# A minibinder against a Klebsiella glycosyltransferase

## The starting interface

The starting design is a 76-residue minibinder that lays two strands alongside its target, a glycosyltransferase family 32 protein from Klebsiella pneumoniae. All structures and outcomes here are computational predictions, with no experimental check.

Target sequence: MIPKIIHCIWLGGRELPALERKCIESWSIYNPDYKVIIWDEKNLVINDPEYNSAYEKKQWAYCADLARMKILYEYGGFYLDTDMEAIASFDNLLSYSFFAGKEDDEMINGAILGAEKDMNLYFLFMKK

Starting design: MARKLKILDFPRDRRRDRRDGAVEGVAFNPDGGPSLRLRHLRPRTPEERARGRAARRRIEAEPDLERAIELILDSF

The binder's strand 1 makes backbone hydrogen bonds along target residues S97 to D104, while strand 3 and the following loop pair with target D83, E85 and I87. Helix 1 lies near target K102 and E106, and helix 2 covers a hydrophobic patch around target F98 and L124. Every swap below is in the binder, and each mutant is built from, and compared with, the best design so far.

## Helix 2 and the K102 region

The first mutant, I69->N, replaces a helix 2 residue that rests on target F98, M119 and L124. It is predicted to bind worse and yields no reliable pose. A polar amide probably fits poorly among these nonpolar side chains.

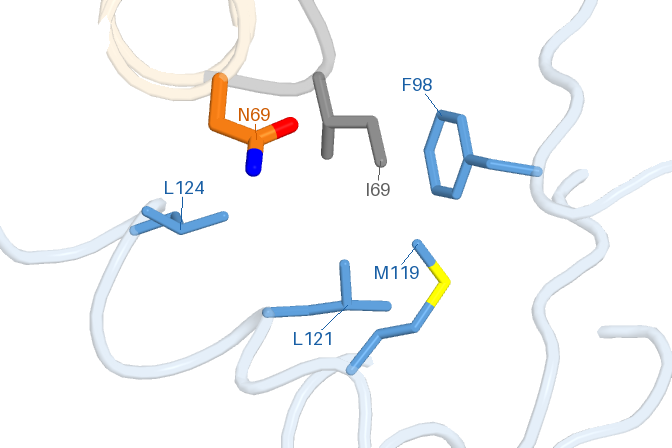
I69->N, laid onto the earlier design's pose near target F98, M119 and L124, with the old side chain gray, the new one orange and target residues blue. Throughout, dashed lines are the polar contacts of just the one model drawn; some don't hold up in repeat predictions, and the text doesn't count them.

E70->D shortens an acid that forms a salt bridge with target K127. The swap is predicted to be tolerated, without gain. Aspartate keeps that bridge and reaches target K128 too, so either length seems to serve.

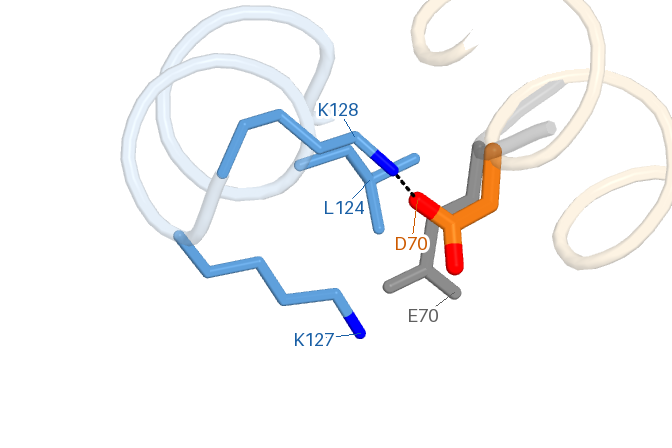
E70->D beside target L124, K127 and K128.

I7->E and R56->E alter strand 1 and helix 1 residues that both lean on target K102. The pair is predicted to be damaging. No dependable pose emerges; although acids might suit a lysine, they may lose nonpolar contact and repel nearby target D105 and E106.

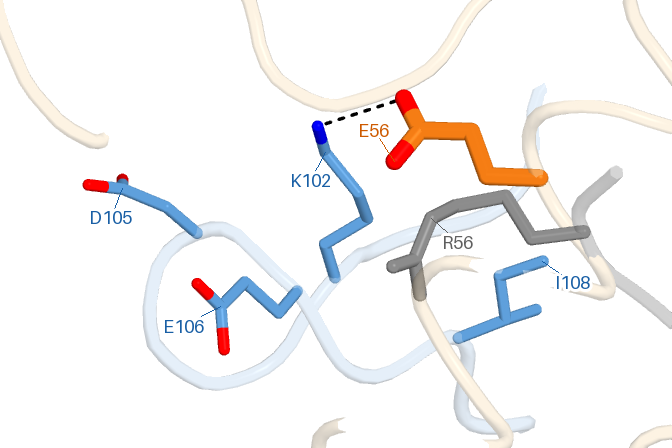
R56->E near target K102, D105, E106 and I108.

E66->T changes a helix 2 residue that only grazes target L124. Predicted binding is about the same. Threonine sits against the leucine, apparently adding little, and the starting design remains the best so far.

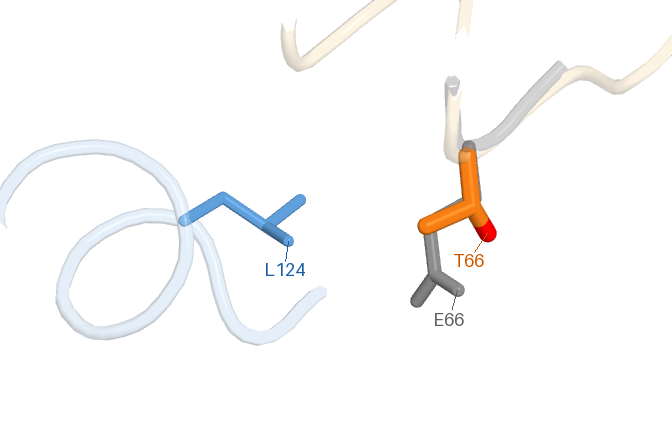
E66->T beside target L124.

## The strands and the acidic patch

K6->V replaces a strand 1 lysine lying on target Y96 and F99, while L38->K replaces a strand 3 leucine against target M84 and E103. This mutant is expected to be a stronger binder, and both swaps are kept. V6 preserves the aromatic contacts with a side chain well suited to strands, and K38 adds salt bridges to target D83 and E103. Either could account for the gain.

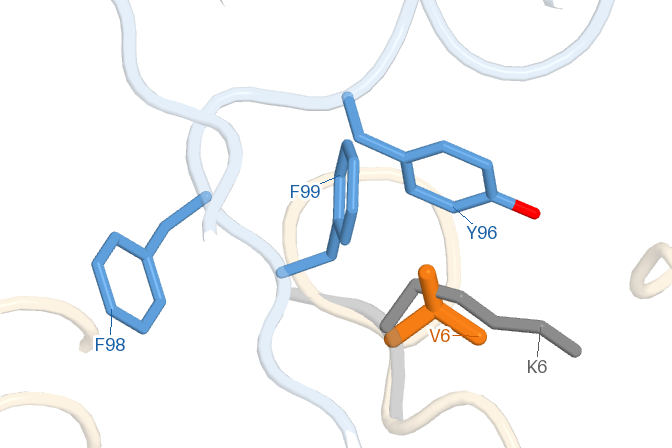
K6->V beside target Y96, F98 and F99.

The next mutant combines R37->K, K38->R and R49->E. The old residues form salt bridges with the target: R37 with E85, K38 with D83 and E103, and R49 with D104. It is predicted to bind worse. R38 keeps its bridges and adds target D81, but K37 loses its bridge and E49 sits near the like charge of target E106. Those last two changes are plausible causes.

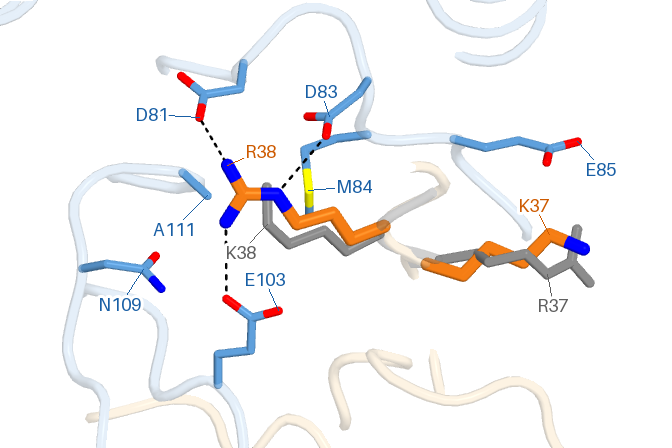
K38->R and R37->K among target D81, D83, M84, E85 and E103.

V26->T changes a strand 2 residue at the fringe of target I87, and R37->H replaces the partner of target E85. A weaker binder is expected. T26 stays peripheral, H37 keeps only its backbone pairing, and K38 loses target E103. Reduced charge pairing may contribute.

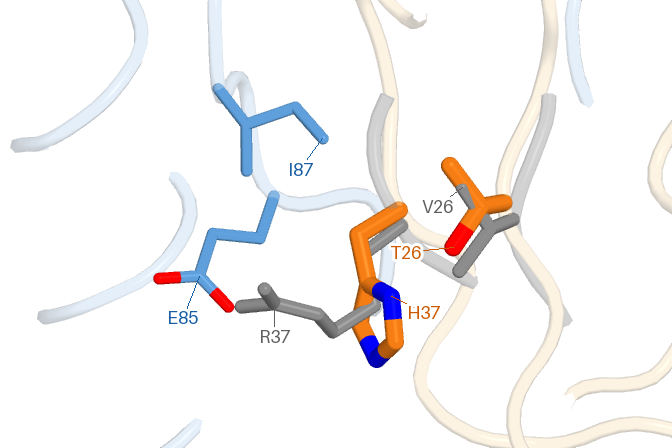
R37->H and V26->T near target E85 and I87.

F10->W enlarges a strand 1 ring resting on target M84, G101 and I112. It comes with R37->Q, again opposite target E85, and H40->F, in a loop touching target L19 and D83. Together they are predicted to be damaging. With no trustworthy pose, crowding by tryptophan is only one possible explanation.

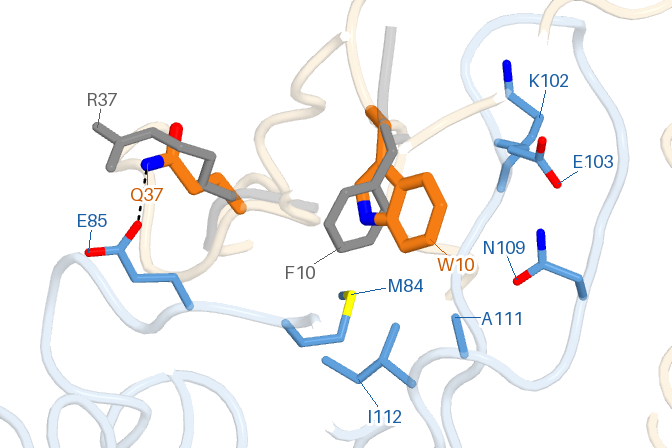
F10->W and R37->Q near target M84, E85, K102 and I112.

K4->I changes a loop residue whose backbone bonds to target S97 and F98. The swap is predicted to be neutral and is not kept. Isoleucine touches target Y96 and retains those bonds, suggesting that the backbone matters most here.

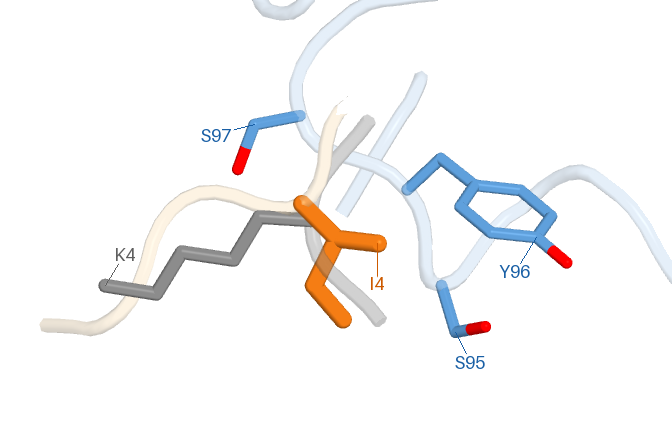
K4->I beside target S95, Y96 and S97.

## The helices and strand edges

R53->H alters a helix 1 residue against target E106, while F76->N replaces the terminal ring nestled among target M69, I108, N109, G110 and L113. The mutant is predicted to bind worse. H53 still touches E106, but N76 reaches only I108, so lost hydrophobic contact is a likely cause.

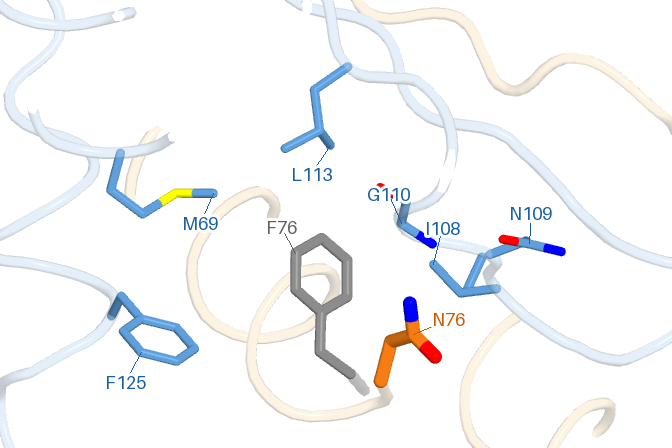
F76->N near target M69, I108, N109, G110 and L113.

I69->V trims one carbon from the residue now lying on target F98 and M119. This swap is predicted to be advantageous and is carried forward. Valine touches the same partners, so the contacts do not explain the gain, though unlike asparagine it keeps the site nonpolar. Binder R37 loses its bridge to target E85, which therefore seems dispensable.

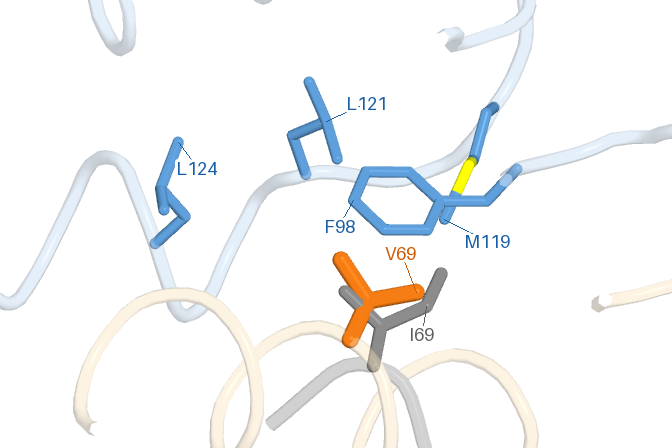
I69->V near target F98, M119, L121 and L124.

K4->D changes the residue beside target Y96 and S97, and S35->L changes a strand 3 residue that holds target I87 and A88 through its backbone alone. The result is expected to be a stronger binder and becomes the best design so far. Both positions keep their backbone pairing, and L35 also settles onto target A88 and F90. That added nonpolar contact is the likelier source, although neither swap is tested alone.

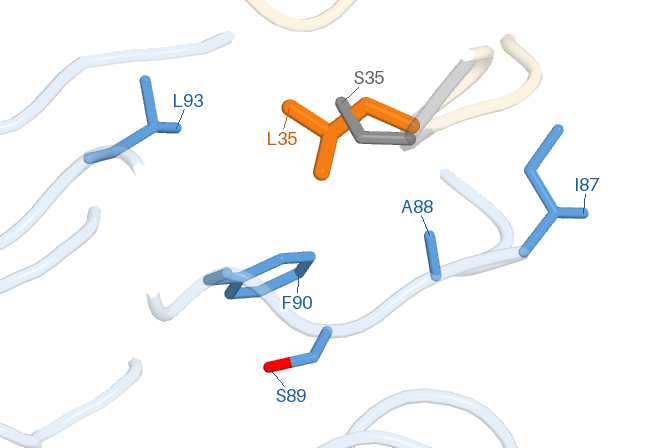
S35->L beside target I87, A88, F90 and L93.

F10->R replaces the ring surrounded by target M84, G101, K102, E103 and I112, while R53->N replaces a residue now bridged to target E106. This mutant is predicted to bind far worse. R10 forms a salt bridge with target D105 but gives up the ring's packing and backbone bonds, and N53 loses its bridge. One new charge pair seems poor compensation.

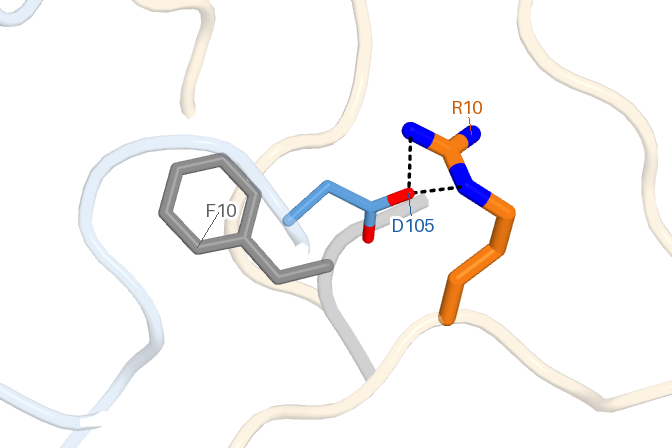
F10->R near target D105, with the old binder laid onto the new pose.

I59->M changes a helix 1 residue against target I108, and L65->F enlarges a helix 2 residue that just brushes target S97 and M119. A much weaker binder is expected. M59 still meets I108, and F65 presses on target S97, F98 and M119. These contacts offer no clear explanation; the swaps may disturb how the helices pack.

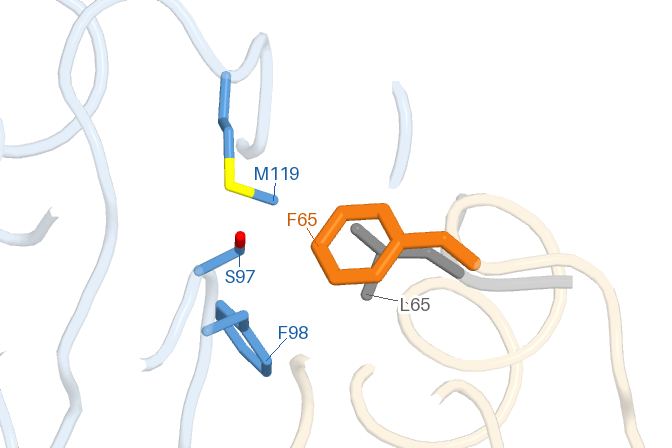
L65->F beside target S97, F98 and M119.

L5->N and D31->T alter residues with only glancing contacts, the first with target Y96 and F98, the second with target N92. They accompany K38->A, at the lysine now bridging target D81 and D83. The combination is predicted to be severely damaging. N5 touches target F98, T31 stays marginal, and A38 retains only target M84. Losing the charge at the acidic patch is a likely contributor.

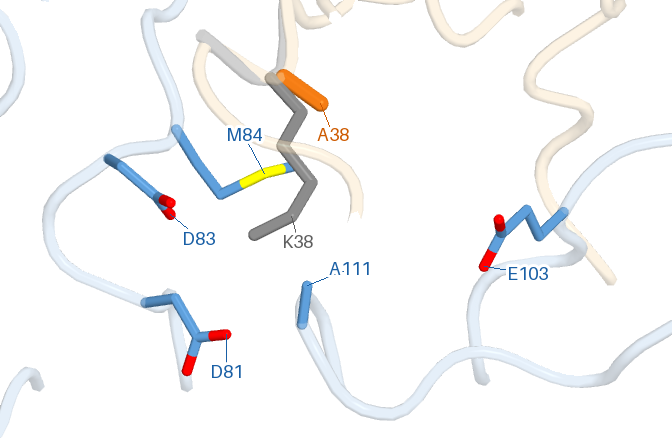
K38->A near target D81, D83, M84 and E103.

## The loops and the I108 region

H40->R changes the loop residue beside target L19 and D83. With it come R56->I, at an arginine close to the like charge of target K102, and F76->L, at the ring against target M69, I108 and L113. This mutant is predicted to bind better, and all three swaps are kept. R40 gains a salt bridge to target E20, I56 lies along target K102 and D105 through I108, and L76 still covers target I108 and L113. Added charge pairing and relieved repulsion may both help, but no swap is isolated.

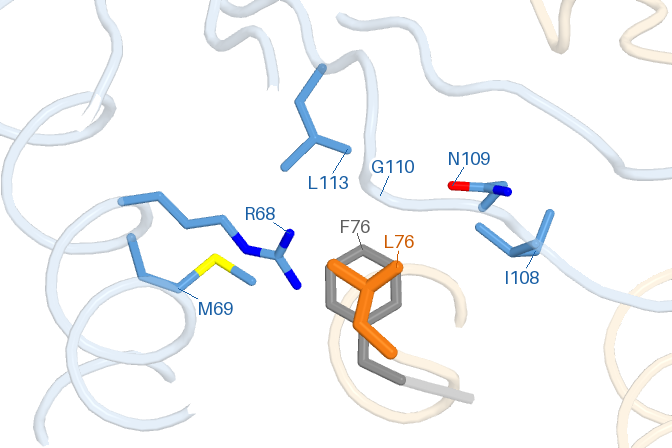
F76->L near target M69, I108 and L113.

D9->F replaces a strand 1 acid close to target D105, and R44->I replaces a loop residue that bridges target E103 and touches target M107. The pair is predicted to be tolerated, with no improvement, and is set aside. F9 meets target D104, and I44 rests on E103 and M107. Removing a repulsion may offset losing a salt bridge.

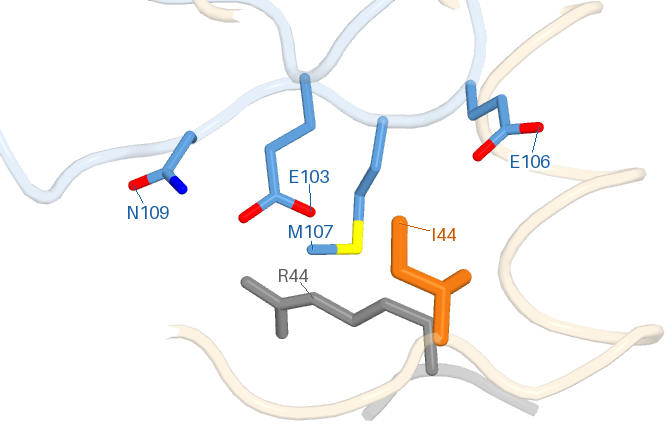
R44->I beside target E103, E106 and M107.

## What the target wants

The best design overall carries K4->D, K6->V, S35->L, L38->K, H40->R, R56->I, I69->V and F76->L. It is predicted to bind far better than the start, with a confidently modelled interface.

Final design: MARDLVILDFPRDRRRDRRDGAVEGVAFNPDGGPLLRKRRLRPRTPEERARGRAAIRRIEAEPDLERAVELILDSL

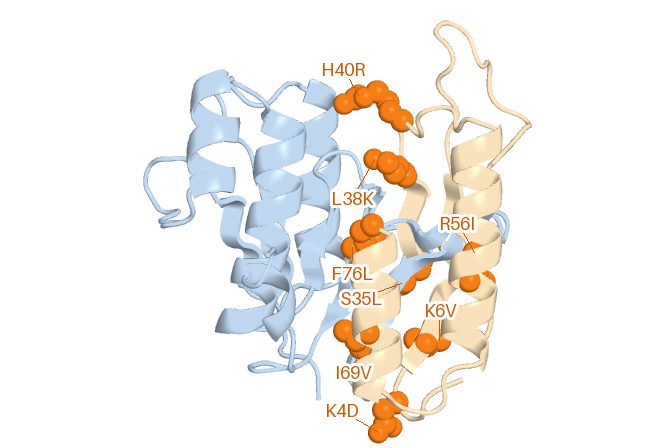
The final complex, with the target pale blue, the binder pale orange and side chains that differ from the start as orange spheres.

The predictions favor backbone pairing along both binder strands, supported by nonpolar side chains: V6 and L8 against target F99, F10 against target M84, and L35 and L36 against target F90. They favor positive charge toward the target's acids, with binder K38 at D81 and D83 and binder R40 at E20. They also favor modest aliphatic residues, with binder I56 and L76 on target I108 and binder V69 on target F98. Binder positions 4, 66 and 70 appear more permissive.

The predictions disfavor asparagine at binder position 69. With less certainty, because these swaps come in groups, they argue against replacing F10 with tryptophan or arginine, stripping the charge from 38, making 76 polar, enlarging 65, or placing acids at 7, 49 and 56.